User: A tyrosine stands out among the charged residues on one helix of my target, the flagellar protein FliJ from Panacagrimonas. I have an antibody Fv modelled against that surface.

Target: MTMSTQRLDVLTRLAESRTGQAAEEVARSRSGLNEQESRLLELRRYVEEYRARPLPQKPGLIANRELFLARLSEAERQQSRTVEAAAQTLRESTKCWLERRAGQRKFDVLQVAATHREARVAEERSQKQLDEFGTLAFGRSPDLSSN

Starting Fv: VH: DVQLQESGPSLVKPSQTLSLTCSVTGDTSRVTRVSWIRKFPGNRLEYMGFVMRIGITFYNPSLKSRISITRDTSKNQYYLDLNSVTTEDTATYYCANEHLDYWGQGTLVTVSA VL: DIVLTQSPATLSVTPGNSVSLSCRASQSISNYLHWYQQKSHESPRLLIKYATTLESGIPSRFSGSGSGTDFTLSINSVETEDFGMYFCQQSLDLPYTFGGGTKLEIK

Structure prediction before any mutation:
């Protein structure tokens, strides 16, 4: 199935725009993952610092420390899930970008083929005009012209 | 360098909620949690609590039922809400970073009828 | 809460003389004690962290000593810019707590 060069140019521009939008989504997803990883590292560093401190002397303060450490441990587990979700989002946006890029290559191939076809047709028209000039110069019939 | 700055109303009526904002500018990646501290008339300092960028909080037990500290990481802003204030909550309020080595300039909040 | 007791409450000194300010903790806080200066209408300024470590940009006439429960801030050859309030603060346990302060004033 062949299309005009004009129609293929529109489709190529659309494919390029969609690939660019997908690339922007990959960049946003990567930035999101980096932010969530940074937050996890910050939390882990705080927990490490907090655990390194000497135990308080009073039993009530020791209990408060244990309760706070339990809250921090739960936050760490939750943030790990958030990092995993961000990583999955990046994998999905990357897959989308790869699919859009492959589609763009398809229209690039079709555009080259259409340009080559138009150049060949223009060459055939030019040769036909030279043949008609030669036929008229020798008095030959127009029926010698090709269709 | 990091800069912190408090903003909010200077006068609050008793029983209302005191709400303050701490805006963090400069090298904001170096501020992983923000603390709120207040200084009463008579030069007594009280640590109120903190919030981490991840959202984990600690509140001084003396304030636990009245205090809320939140943040908006996209704006690099940190918020203090203190409910049901009385004249005893009149103080200069400061925000500071995690190690208390960078402080805002402070904002005086007066609770008066 | 860990209580920090500062003494004296007020210390009058002639510029050029040296002084020592005391901070005592209600239980051992190891070296988790920090010293701040606060002048009128300014925010607190960190001077000494972890009992003995001078903060960057702080003049060397300031020094800190002590561990456990008894801590001292020393100012060698007090200058006119040093007058104001001084606070100690512990970071061993939450909530962090501050001492009641020592006012350093001109004699």
């Amino acid at each position: 199935m062949t299309m005009s060069t004009q129609r293929l140019d529109v489709l190529t521009r659309l494919a390029e725009s969609r690939t660019g939008q997908a690339a922007e989504e990959v960049a946003r997803s990567r930035s999101g993952l980096n932010e969530q990883e940074s937050r996890l590292l910050e939390l882990r560093r705080y927990v490490e610092e907090y655990r390194a401190r000497p135990l308080p002397q009073k039993p009530g303060l020791i209990a408060n420390r244990e309760l706070f450490l339990a809250r921090l441990s739960e936050a760490e587990r939750q943030q790990s899930r958030t990092v995993e979700a961000a990583a999955q989002t990046l994998r999905e946006s990357t897959k989308c970008w790869l699919e859009r890029r492959a589609g763009q290559r398809k229209f690039d191939v079709l555009q080259v083929a259409a340009t080559h076809r138009e150049a060949r047709v223009a060459e055939e028209r030019s040769q036909k005009q030279l043949d008609e000039f030669g036929t008229l110069a020798f008095g030959r019939s127009p029926d010698l012209s090709s269709n | 360098d990091v800069q912190l700055q408090e903003s909010g109303p200077s006068l609050v009526k008793p029983s209302q909620t005191l709400s303050l904002t701490c805006s963090v500018t400069g090298d904001t990646s170096r501020v992983t949690r923000v603390s709120w501290i207040r200084k009463f008339p008579g030069n007594r300092l009280e640590y109120m609590g903190f919030v981490m960028r991840i959202g984990i909080t600690f509140y001084n037990p003396s304030l636990k039922s009245r205090i809320s500290i939140t943040r908006d990481t996209s704006k690099n802003q940190y918020y203090l809400d203190l409910n049901s204030v009385t004249t005893e909550d009149t103080a200069t309020y400061y925000c500071a970073n995690e190690h208390l080595d960078y402080w805002g300039q402070g904002t005086l909040v007066t609770v008066s009828a | 809460d860990i209580v920090l007791t500062q003494s004296p409450a007020t210390l009058s000194v002639t510029p050029g003389n040296s002084v020592s300010l005391s901070c005592r903790a209600s239980q051992s806080i190891s070296n988790y004690l920090h010293w701040y200066q606060q002048k009128s209408h300014e925010s607190p300024r960190l001077l000494i962290k972890y009992a003995t470590t001078l903060e960057s940009g702080i003049p060397s006439r300031f020094s800190g000593s002590g561990s456990g429960t008894d801590f001292t801030l020393s100012i060698n050859s007090v200058e006119t810019e040093d007058f104001g309030m001084y606070f100690c603060q512990q970071s061993l346990d939450l909530p962090y707590t501050f001492g009641g302060g020592t006012k350093l004033e001109i004699k």

How should I read the comparisons?

Advisor: Structures and outcomes are all computed, with each effect reflecting how a predicted interface scores and nothing measured. Each mutant is built on and compared with the current lead, initially your starting Fv. H: and L: mark the antibody's heavy and light chains, target residues have no prefix, and numbering is sequential along each chain.

User: What does H:Arg33Tyr do in CDR-H1?

Advisor: Predicted affinity is about the same, so the change is not kept. Both side chains rest against that tyrosine, Tyr46. The arginine also sits near the target's positively charged Arg53, but removing this possible repulsion brings no evident benefit.

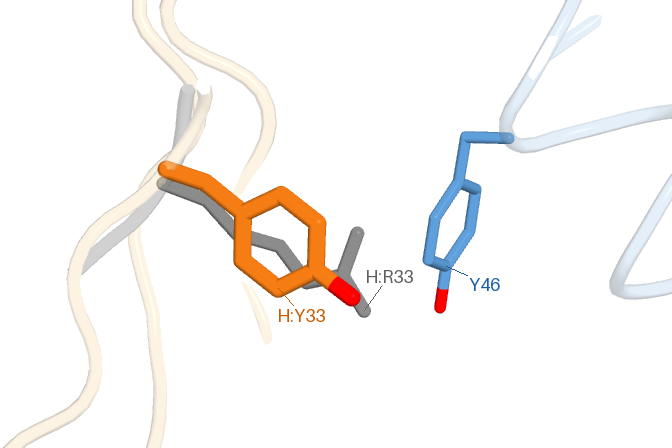
H:Arg33Tyr beside Tyr46, with the old side chain gray, the new one orange and target residues blue. These views use one predicted model apiece and draw its polar contacts as dashes; a bond that most other predictions lack is treated as absent in the text.

User: And H:Arg53Phe, in CDR-H2?

Advisor: This is expected to reduce affinity, and the arginine stays. It forms salt bridges with Glu35 and Glu42, which an uncharged ring cannot replace. The phenylalanine leans on Arg39 instead. Although H:Ile56 gains Leu72, contacts with Leu43, Gln79 and Phe68 are lost elsewhere, so the cost may combine lost charge pairing with a looser fit.

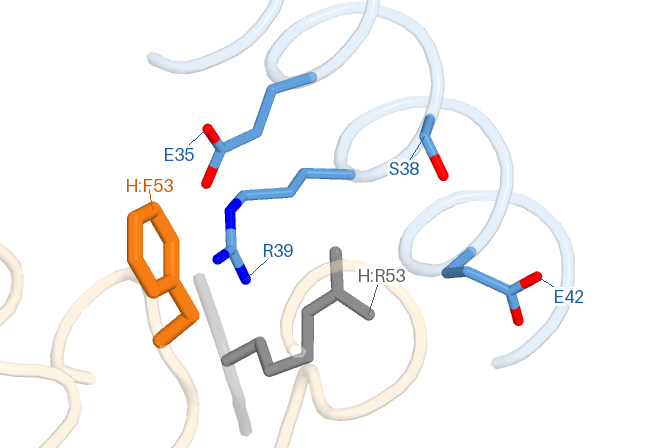
H:Arg53Phe with Glu35, Ser38, Arg39 and Glu42.

User: How does L:Asp93Thr fare in CDR-L3?

Advisor: The modelled interaction gets stronger, making this mutant the current lead. Either residue only grazes Pro56 and Leu61. The visible difference is at L:Gln27, which now lies against Pro56 and hydrogen bonds to the backbone of Gln57. The benefit may be indirect, with the light chain settling better against this target loop.

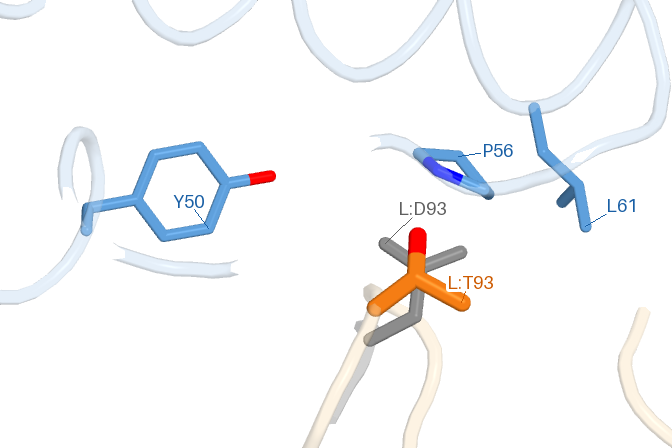
L:Asp93Thr with Tyr50, Pro56 and Leu61.

User: What about L:Leu94Pro next door?

Advisor: It scores level with the current lead and is set aside. Leucine touches Tyr50 and Phe68, while the compact proline retains only Tyr50. Meanwhile L:Ile2 meets Leu61 and the L:Leu92 backbone hydrogen bonds to Arg53, perhaps offsetting that loss.

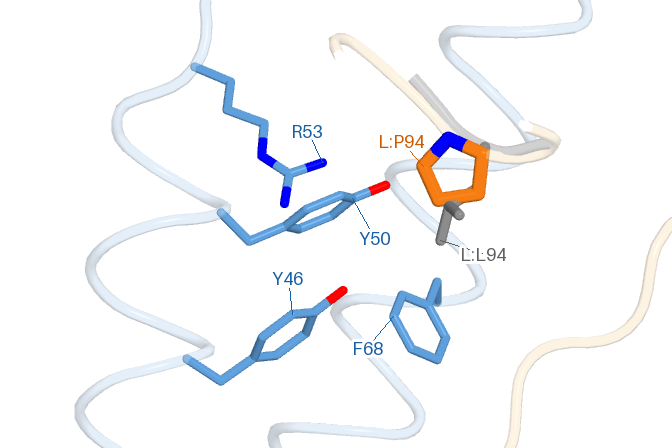
L:Leu94Pro with Tyr46, Tyr50, Arg53 and Phe68.

User: What happens with H:Ile56Phe in CDR-H2?

Advisor: Predicted affinity is higher, and the change joins L:Asp93Thr in the current lead. Isoleucine contacts Phe68 and Ala75. Phenylalanine keeps both and extends to Arg71 and Leu72, while H:Phe50 picks up Tyr46. A broad ring probably covers this largely nonpolar helix face more fully.

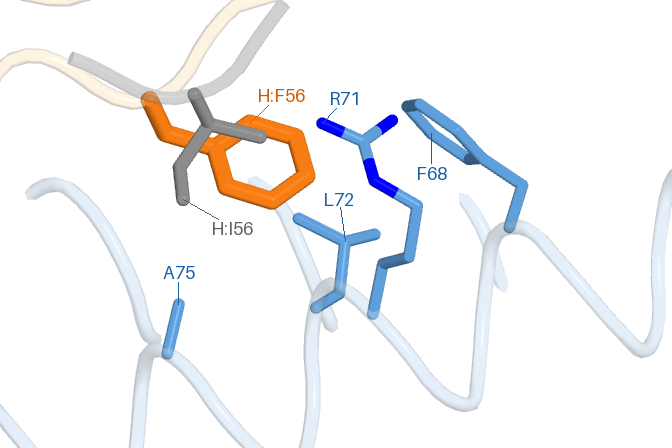
H:Ile56Phe with Phe68, Arg71, Leu72 and Ala75.

User: What does L:Thr93Glu do?

Advisor: There is no clear shift in predicted affinity, so threonine remains. It now sits against Pro56, whereas glutamate merely brushes Pro56 and Arg53, and L:Gln27 loses its hold on Pro56 and Gln57. That cautions against crediting the earlier gain simply to removing a negative charge, or wholly to L:Gln27.

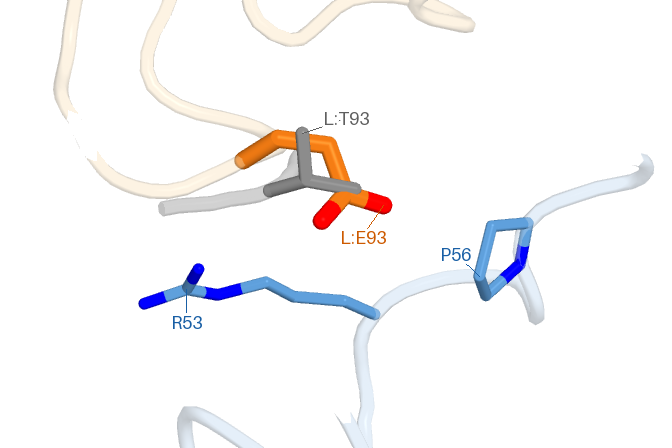
L:Thr93Glu with Arg53 and Pro56.

User: And H:Asp101Asn, in CDR-H3?

Advisor: The modelled interaction is essentially unchanged, and the aspartate stays. Neither the acid nor the amide makes lasting contact with FliJ. Elsewhere, H:Ile54 loses Gln79 at no apparent cost.

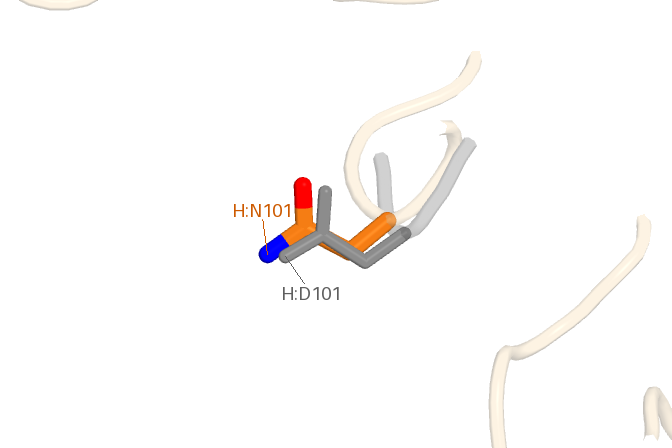
H:Asp101Asn, with no target residue near enough to draw.

User: How does H:Thr57Val compare in CDR-H2?

Advisor: It scores about the same and is not adopted. This residue hydrogen bonds to Arg71 through its backbone, so swapping the side-chain hydroxyl for a methyl leaves the bond intact.

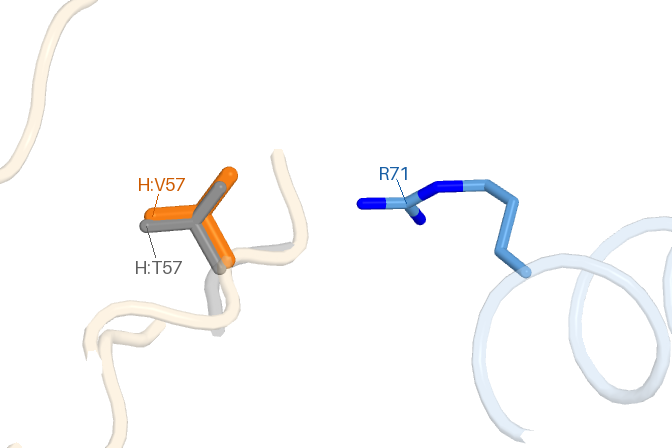
H:Thr57Val beside Arg71.

User: What about L:Tyr32Trp in CDR-L1?

Advisor: Predicted affinity holds steady, and tyrosine is retained. Both rings lie against Arg53 and Pro54, so the larger indole finds no additional partner.

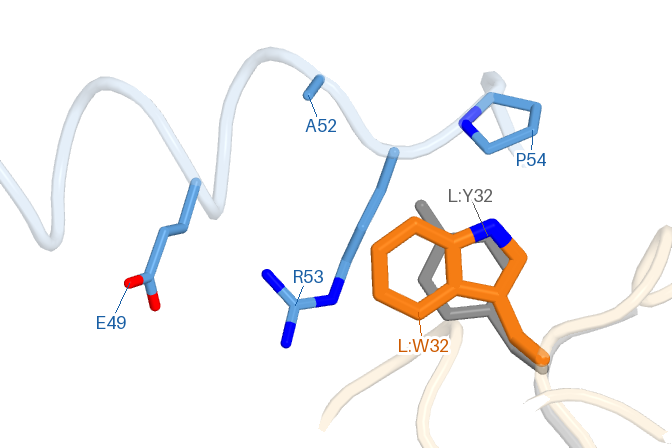
L:Tyr32Trp with Glu49, Ala52, Arg53 and Pro54.

User: What comes of H:Ile54Ser in CDR-H2?

Advisor: It is expected to enhance affinity and is carried into the current lead. Isoleucine contacts Arg39 and Gln79, whereas serine contacts Arg39 and Leu43. H:Met52 also gains Glu42, though H:Arg53 loses its salt bridge to that residue. The smaller side chain may let the loop sit more snugly on the helix, and that salt bridge appears dispensable in this arrangement.

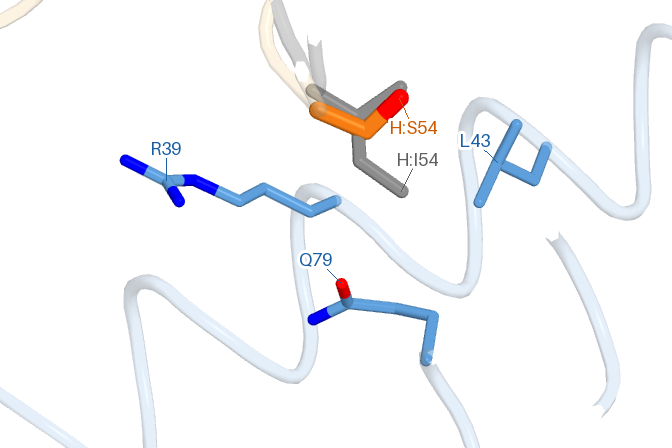
H:Ile54Ser with Arg39, Leu43 and Gln79.

User: And L:Ser28Tyr, in CDR-L1?

Advisor: This mutant scores on a par with the current lead, so serine stays. Serine hardly reaches Gln57, while tyrosine rests against it. Extra contact with this polar loop residue seems to count for little.

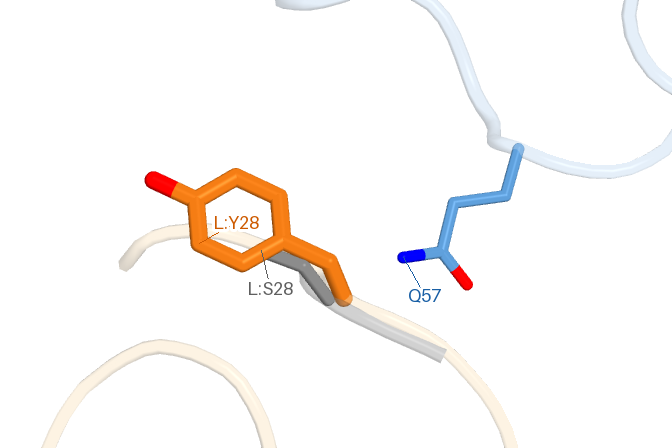
L:Ser28Tyr beside Gln57.

User: What does H:Arg33Asn do?

Advisor: Predicted affinity barely moves, and the change is dropped. The shorter asparagine gives up arginine's packing on Tyr46, only skimming it and Glu42. Other residues may compensate: H:Glu98 meets Tyr46, H:Thr32 hydrogen bonds to Glu42, and H:Phe56 reaches Leu43.

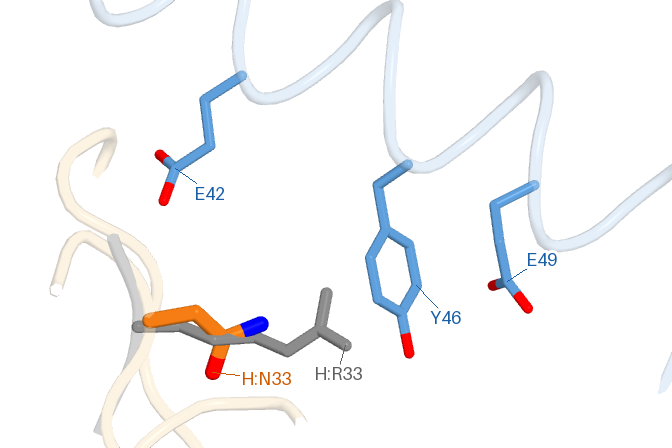
H:Arg33Asn with Glu42, Tyr46 and Glu49.

User: How about L:Leu94Met?

Advisor: The modelled interaction is about as strong as before, and leucine is kept. Methionine loses the Phe68 contact and only brushes Tyr46 and Tyr50. As with proline, the design seems not to depend on this position reaching Phe68.

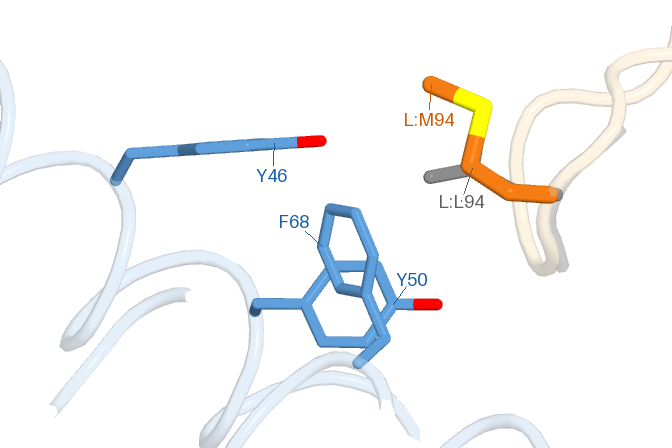
L:Leu94Met with Tyr46, Tyr50 and Phe68.

User: And L:Tyr32Phe?

Advisor: No real effect on affinity is expected, so the current lead stands. Phenylalanine preserves the contacts with Arg53 and Pro54, suggesting that the ring supplies them and the hydroxyl adds little.

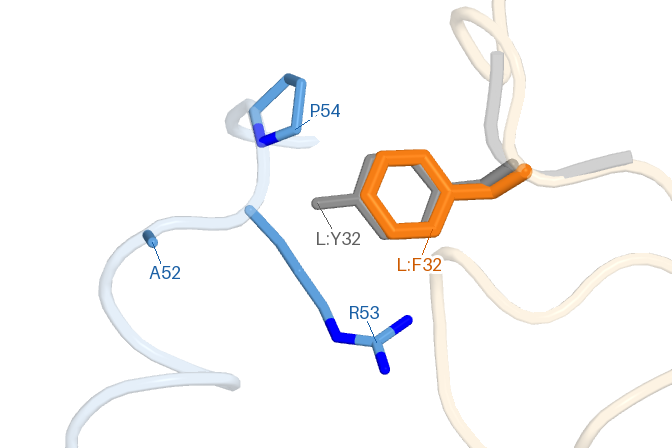
L:Tyr32Phe with Ala52, Arg53 and Pro54.

User: What happens with H:Thr32Arg in CDR-H1?

Advisor: It scores neither above nor below the current lead and is left out. Threonine touches Glu42 and hydrogen bonds to Arg45. Arginine keeps Glu42 and forms a salt bridge with Glu49, as does H:Arg33, but trades the hydrogen bond for packing against the like-charged Arg45. In the light chain, L:Ile2 gains Leu61 and L:Gln27 bonds to the Lys58 backbone, while L:Leu92 loses its bond to Arg53. These gains and losses plausibly cancel.

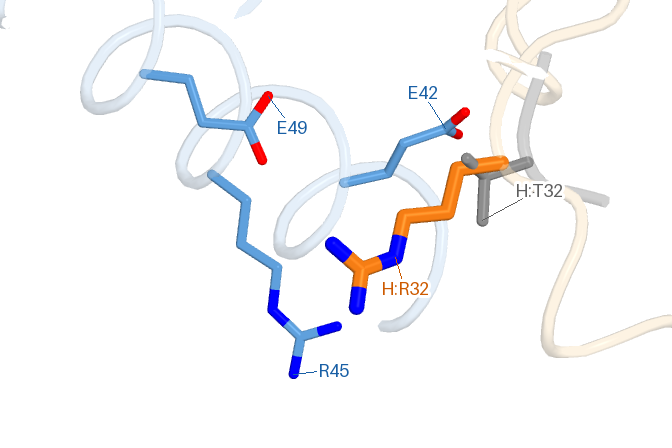
H:Thr32Arg with Glu42, Arg45 and Glu49.

User: Which design is best overall?

Advisor: The one combining L:Asp93Thr, H:Ile56Phe and H:Ile54Ser. It scores far above the starting Fv and its interface is predicted with confidence, though actual binding is unknown.

Final Fv: VH: DVQLQESGPSLVKPSQTLSLTCSVTGDTSRVTRVSWIRKFPGNRLEYMGFVMRSGFTFYNPSLKSRISITRDTSKNQYYLDLNSVTTEDTATYYCANEHLDYWGQGTLVTVSA VL: DIVLTQSPATLSVTPGNSVSLSCRASQSISNYLHWYQQKSHESPRLLIKYATTLESGIPSRFSGSGSGTDFTLSINSVETEDFGMYFCQQSLTLPYTFGGGTKLEIK

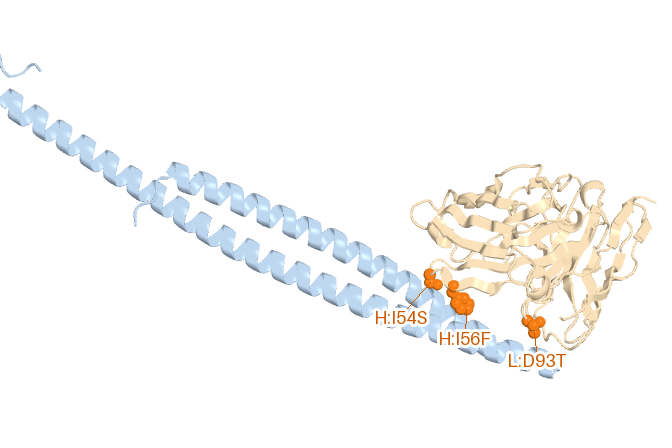
The final complex, with FliJ pale blue, the Fv pale orange and side chains that differ from the start as orange spheres.

User: So what does this target want from a binder?

Advisor: The predictions favor close packing on its helices. That means an aromatic ring at H:56 across Phe68, Arg71, Leu72 and Ala75, and a small serine at H:54 beside Arg39 and Leu43. H:Phe50, H:Met52 and H:Arg33 cover Tyr46, while H:Thr32 and H:Glu98 give Arg45 polar partners and the H:57 backbone bonds to Arg71.

On the loop from Arg53 to Gln57, they favor threonine over aspartate at L:93, with glutamate comparable to threonine. Tyrosine, phenylalanine and tryptophan serve equally at L:32, and L:Tyr96 and the backbones of L:Ser91 and L:Leu92 hydrogen bond to Arg53. H:33 and L:94 tolerate varied side chains.

The predictions argue against phenylalanine at H:53 near Glu35 and Glu42, although the arginine there makes no steady contact in the final model. Added bulk in CDR-L1 and extra salt bridges from CDR-H1 bring no predicted gain.